# Minibinder variants against a Burkholderiaceae glycine betaine ABC transporter substrate-binding protein

The target is a glycine betaine ABC transporter substrate-binding protein from Burkholderiaceae, or possibly one domain of it.

Target sequence: MPLRLHTVARQARRAAFLAFSLMLTAAHAQDAQTCKQLRFADIGWSDLTVTNALATAMLGPLGYSTSPVRVSVPISFVGLQKKQIDVSLGYWWPNEEAAITPYVADKSIMVLPKPNLDGAMSSLAVPTYEGDAGLKSYKDLARYYDKLGGKIYGIESGSSANNGLRKLIASNAYGLGKFTLVESSEASMLAAVKRAVRMKQWIVFWGWQPHPMNEDVQMTYLQNDESSARAARVYTAVASDFVTRCPNAARLISNLQFSVPMESQLMAKVSQGNDANRVAVAYLKQHPEVVSRWMAGVKTFDGADASKALAASFAGS

Starting binder sequence: MAVYKTKNSTSYELDDNKNVSVFPTTDDTYFVAAYDSEKGVHKTKLIPASKVKDLKEEDLEELFKD

All structures here are computed, and each outcome is a prediction drawn from the modelled interface rather than a measurement.

## 1. V41→L

Variant V41→L, scored against the target, shows a predicted gain in affinity over the starting design. Position 41 lies on the binder's fifth strand, and neither valine nor leucine keeps a consistent contact with the target. The larger side chain might adjust how that strand sits, but the contacts do not explain the gain. The L41 design becomes the incumbent.

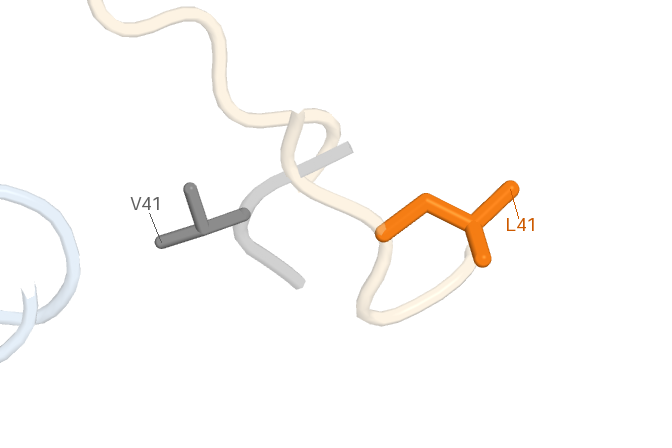
V41→L, with the old binder overlaid on the new pose, the old side chain gray and the new one orange; target residues, otherwise blue, are too distant to be drawn. Here and below, any dashes link polar atoms that lie close in one sampled model; the description keeps to bonds found in a majority of the models.

## 2. N17→G + D28→P

The model says N17→G + D28→P greatly weakens the interface with the target. Both replacements fall in binder loops. N17 only grazes target S157, R166 and E183, while D28 has no regular partner on the target. With both replaced, the binder can no longer be placed reliably. Glycine loosens a backbone and proline restricts it, so either could disturb a loop, and this variant cannot separate them. The incumbent stands.

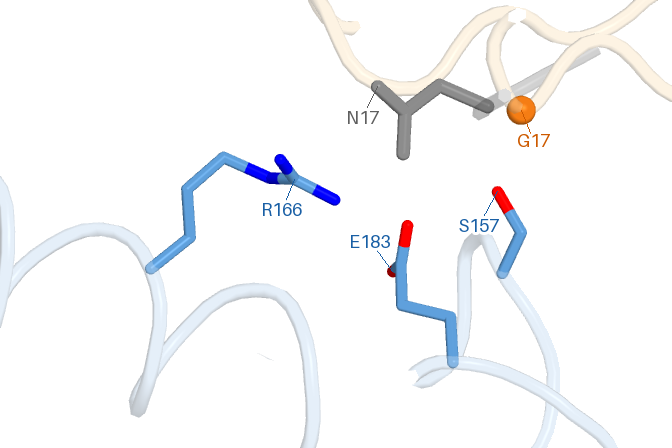
N17→G, with the variant overlaid on the earlier pose, beside target S157, R166 and E183.

## 3. D28→P

Following D28→P alone, the binder is predicted to bind much more weakly than the incumbent. Again no dependable binding mode emerges, although the aspartate has no lasting target contact to lose. A plausible cause is that proline distorts the loop joining the binder's third and fourth strands, both of which face the target. This replacement is enough to produce a loss like that of variant 2, leaving the effect of N17→G unknown. D28 is retained.

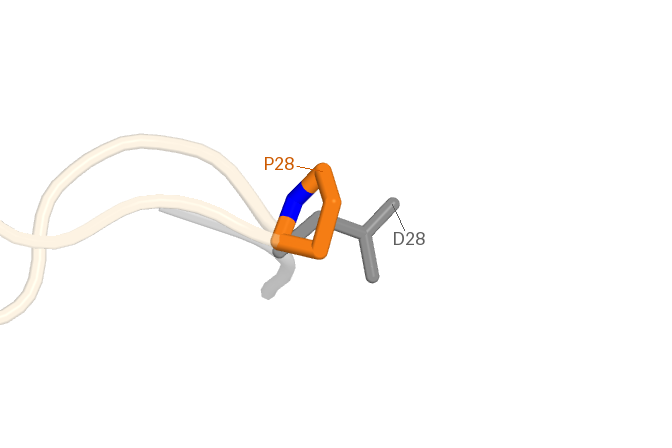
D28→P, with the variant overlaid on the earlier pose and no target residue near enough to draw.

## 4. S9→F + N17→Y

Scored against the target, S9→F + N17→Y gives a large loss in predicted affinity. In the incumbent, S9 on the second strand rests against target V69 and hydrogen-bonds to the backbone of target R70, whereas binder N17 is peripheral. The variant has no trustworthy docked position. Phenylalanine lacks serine's hydroxyl and may be too bulky so close to the target strand, though the tyrosine could also contribute. Neither replacement is kept.

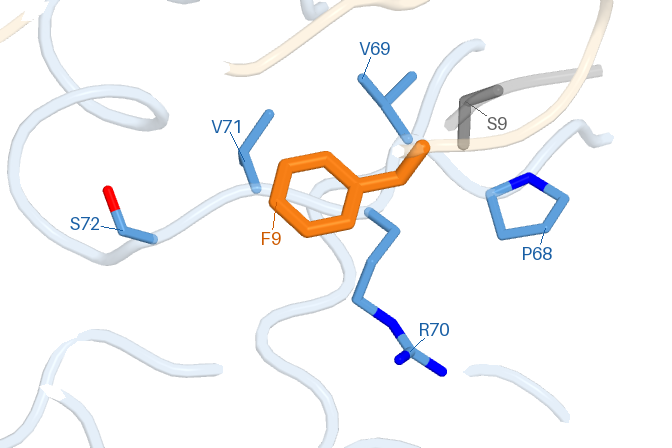
S9→F beside the target stretch from P68 to S72.

## 5. F23→L

According to the model, F23→L sharply weakens the interface. F23, on the binder's third strand, lies against target V69, Q84 and I85, and with leucine there the model cannot settle on a complex. Leucine is still hydrophobic, so this patch seems to need more than a nonpolar group, probably the reach and flat face of the ring. The incumbent keeps F23.

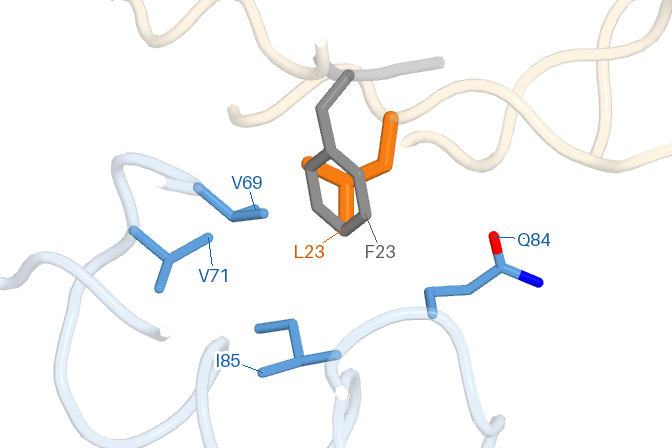
F23→L among target V69, V71, Q84 and I85.

## 6. N19→F

After N19→F, the binder is expected to hold the target far more weakly. N19 sits on the binder's third strand and hydrogen-bonds to S72 in a target loop. The phenylalanine variant yields no reliable placement. Its ring cannot make that bond and takes more room, which suggests that the site prefers a small polar partner. The replacement is dropped.

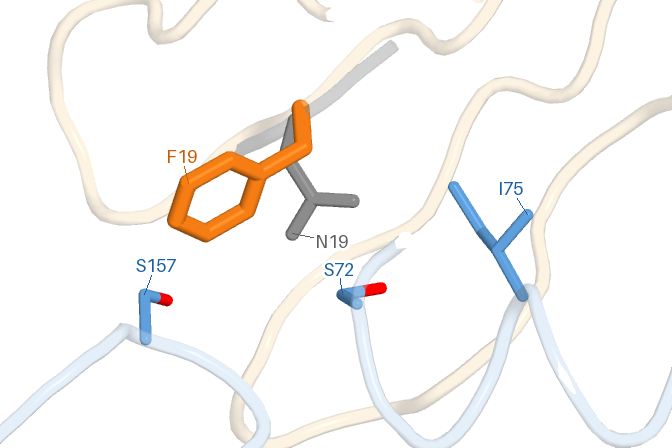
N19→F, with the variant overlaid on the earlier pose, near target S72, I75 and S157.

## 7. N19→Y

Variant N19→Y, evaluated against the target, shows a large computed loss in affinity. The bound arrangement again becomes uncertain. Tyrosine can form hydrogen bonds, but its hydroxyl lies much farther from the backbone than the asparagine amide that meets target S72. Polarity alone therefore appears insufficient without a suitable length. The incumbent is unchanged.

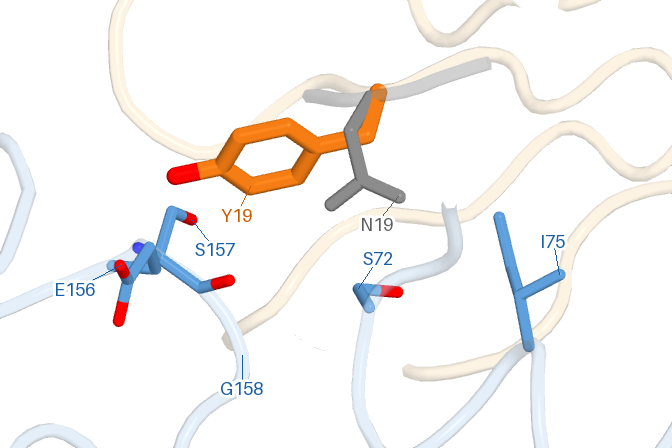
N19→Y, with the variant overlaid on the earlier pose, near target S72, I75, E156, S157 and G158.

## 8. N19→L + F23→L

The model says N19→L + F23→L severely weakens the interface. The binder's third strand gives up both the amide that bonds to target S72 and the ring that covers target V69, Q84 and I85, and no convincing complex results. Since F23→L is already very damaging alone, this says little about leucine at position 19. Both are set aside.

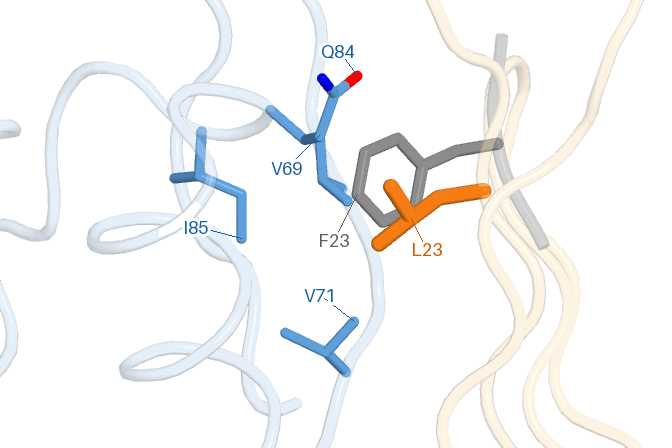
F23→L in the double variant, with target V69, V71, Q84 and I85.

## 9. Y4→Q + P24→W

Following Y4→Q + P24→W, the binder is predicted to bind more strongly. On its first strand, Q4 leans on target R70 as the tyrosine does. On its third, P24 only brushes target R39, while W24 spreads across target Q37, R39 and S67.

Elsewhere, binder T25 gains a hydrogen bond to target Q84, and binder T6 loses its bond to the backbone of target P68. The tryptophan makes the more visible change, but with the replacements made together, neither can take the credit. Both enter the incumbent.

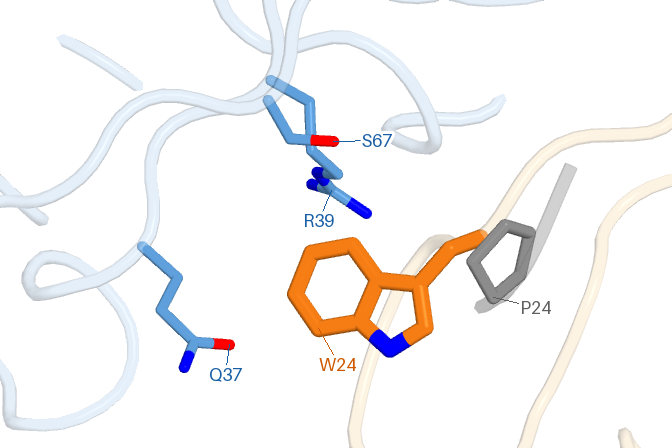
P24→W beside target Q37, R39 and S67.

## 10. V20→L + F23→L

Variant V20→L + F23→L, scored against the target, brings a steep drop in predicted affinity. On the incumbent's third strand, V20 just reaches target I75, and F23 nestles among target V69, V71, Q84 and I85. The variant cannot be positioned with confidence, like the earlier ones carrying L23. Removal of the ring is the likely cause, and the effect of V20→L stays unresolved. Neither goes forward.

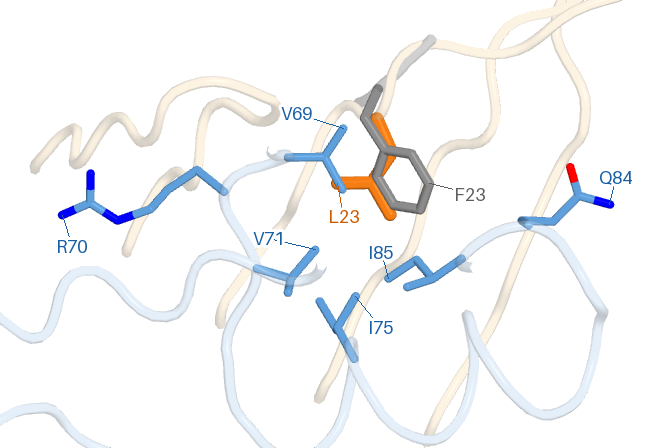
F23→L, with the variant overlaid on the earlier pose, among target V69, R70, V71, I75, Q84 and I85.

## 11. L41→V

In the model, L41→V weakens the interface. This is so even though the restored valine touches P74 and V78 on a target helix, where leucine has no persistent contact. Binder T6 also gains contact with target R70, and binder F31 with target V78.

Against that, binder S11 leaves target R70, binder N19 loses its hydrogen bond to target S72, and binder S21 loses its bond to the target R70 backbone. These losses apparently outweigh the added packing, so leucine may help indirectly through the seating of the sheet. The result agrees with variant 1, and L41 stays.

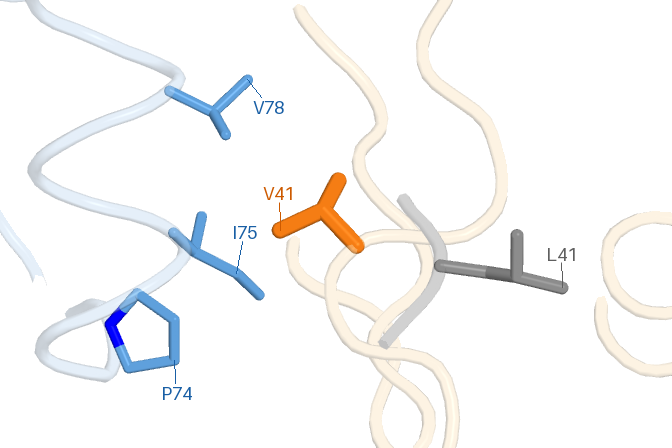
L41→V near target P74, I75 and V78.

## 12. N19→D + H42→L

With N19→D + H42→L, the binder is expected to bind more strongly. D19 is about the size of asparagine and preserves the hydrogen bond to target S72. On the binder's fifth strand, H42 contacts target V78, whereas L42 reaches both P74 and V78. Nearby, binder T44 now meets target V78 as well.

Leucine is a natural match for this nonpolar helix surface and may account for the gain, but a contribution from the aspartate cannot be excluded. The pair is carried forward in the new incumbent.

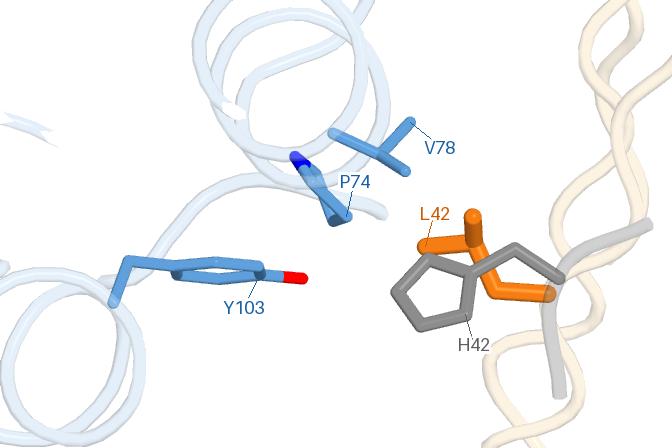
H42→L with target P74, V78 and Y103.

## 13. W24→P

Scored against the target, W24→P gives a computed gain in affinity. The tryptophan's contacts with target Q37, R39 and S67 give way to a hydrogen bond between the backbone of binder P24 and target R39. Binder N8 trades its hydrogen bond to target S67 for one to the backbone of target P68, and settles against both residues. Binder T25 stops resting on target Q84.

The smaller residue may let the binder fit the target strand more closely. This casts doubt on tryptophan as the source of the gain in variant 9, although the surrounding sequence now differs. The incumbent takes P24 and retains Q4.

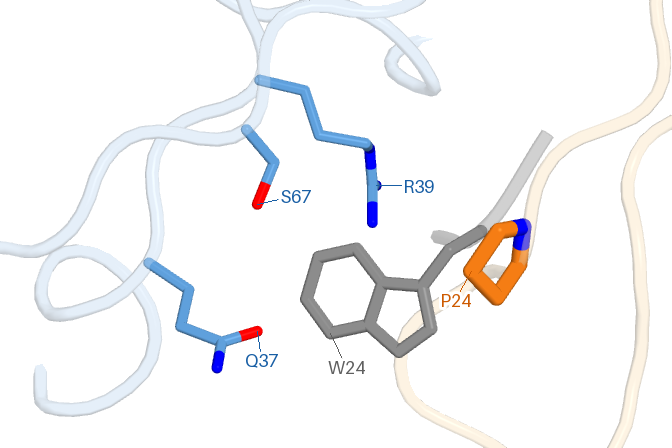
W24→P beside target Q37, R39 and S67.

## 14. N8→L

The model says N8→L greatly weakens the interface. N8, in the loop between the binder's first two strands, lies against target S67 and P68 and hydrogen-bonds to the P68 backbone. Leucine holds no stable contact, and the binder shifts on the target. Binder Q4 loses its hydrogen bond to target R70, while binder S21 and F23 lose contact with target V71 and R39, respectively. The amide thus seems to help align the wider interface, which a nonpolar group of similar size cannot do. N8 remains.

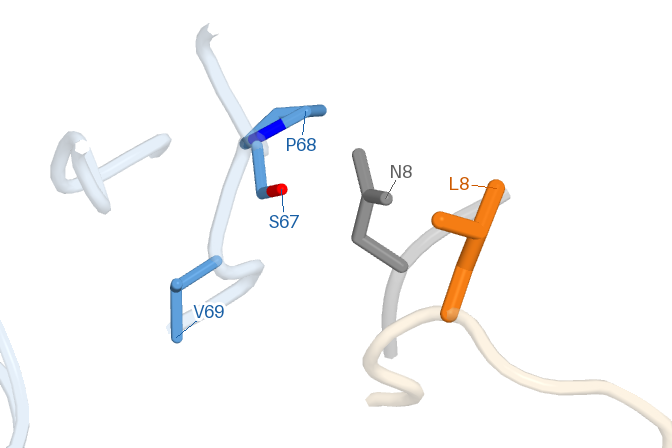
N8→L next to target S67, P68 and V69.

## 15. D19→F

Following D19→F, modelled binding is much weaker. The hydrogen bond to target S72 disappears, and the ring lies against target S157 instead, while binder S37 loses its own contact with that serine. The new packing is apparently a poor exchange. Together with the earlier replacements at position 19, this points to a need for a short hydrogen-bonding side chain. The incumbent keeps D19.

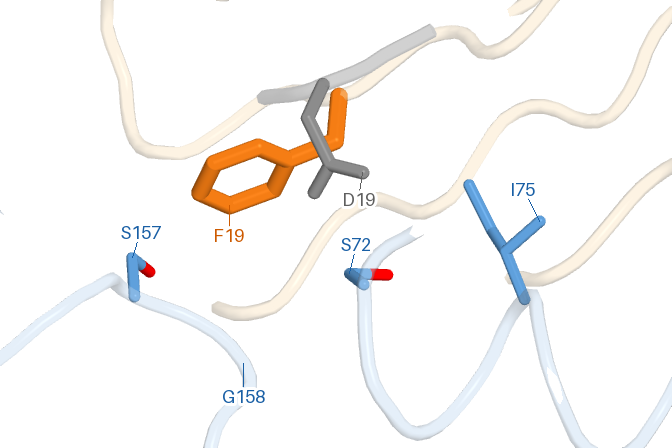
D19→F among target S72, I75, S157 and G158.

## 16. D16→E

Variant D16→E, scored against the target, shows essentially no change in predicted affinity. This binder loop residue bonds to target S157 through its backbone, and the bond survives the replacement. The longer side chain brings negative charge near target E183, while binder T25 and L42 gain contacts with target Q84 and I75, respectively. Repulsion and packing may offset each other, or both may be minor. The incumbent stays, with D16.

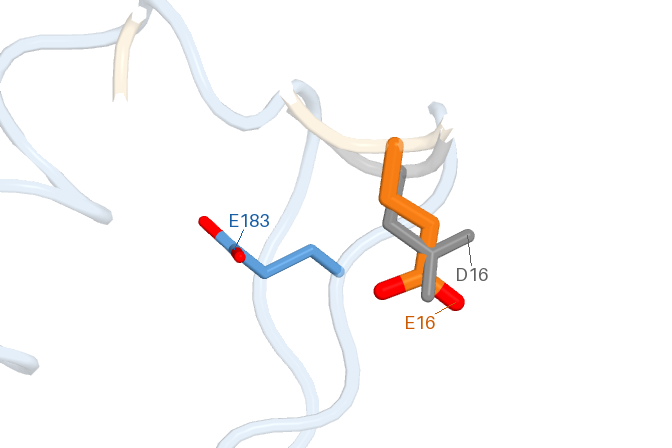
D16→E near target E183.

## 17. A33→M

The model has A33→M weakening the interface by a wide margin. A33, on the binder's fourth strand, sits directly against I75 of the target helix, and the methionine variant finds no credible bound position. Alanine's methyl group probably fills the available space, so a longer side chain would push the sheet away. A33 is kept.

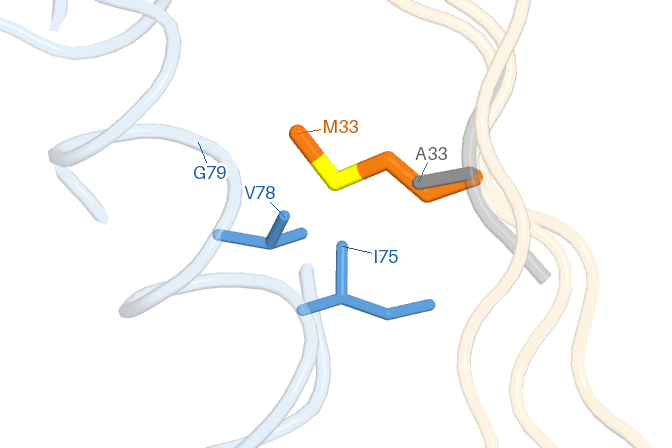
A33→M, with the variant overlaid on the earlier pose, near target I75, V78 and G79.

## Final design and interface preferences

The best design in the series is variant 13, which differs from the start by Y4→Q + N19→D + V41→L + H42→L. It ranks far above the start in predicted binding, and its interface is modelled with confidence.

Final binder sequence: MAVQKTKNSTSYELDDNKDVSVFPTTDDTYFVAAYDSEKGLLKTKLIPASKVKDLKEEDLEELFKD

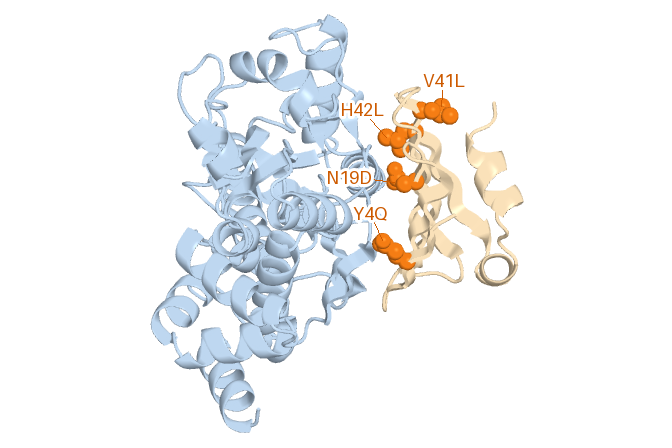
The whole final complex, with the target pale blue, the binder pale orange and the side chains that differ from the start as orange spheres.

Along the target stretch from S67 to S72, the predictions favor compact polar side chains. Binder N8 bonds to the target backbone at P68, binder S9 and S21 do so at R70, and aspartate or asparagine at binder position 19 reaches target S72. Binder Q4 and S11 also engage target R70, though their individual value is untested.

On the nonpolar surfaces, the predictions favor a close match in shape. The patch around target V69 and I85 prefers the aromatic ring of binder F23 to leucine, while target I75 prefers the small binder A33 to methionine. Binder F31, Y35, L42 and T44 cover more of the helix bearing I75, with L42 against target P74 and V78. Leucine is preferred to valine at binder position 41, apparently for indirect reasons, and position 16, which bonds through its backbone, accepts either acidic residue.

The predictions argue against aromatic rings at binder position 19, leucine at 8 or 23, methionine at 33 and proline at 28, and less certainly against bulk at 9. Extra contact is not sufficient reason to keep a residue: binder W24 and V41 each touch more of the target than their alternatives in variants 13 and 11, yet P24 and L41 give the better predicted binding.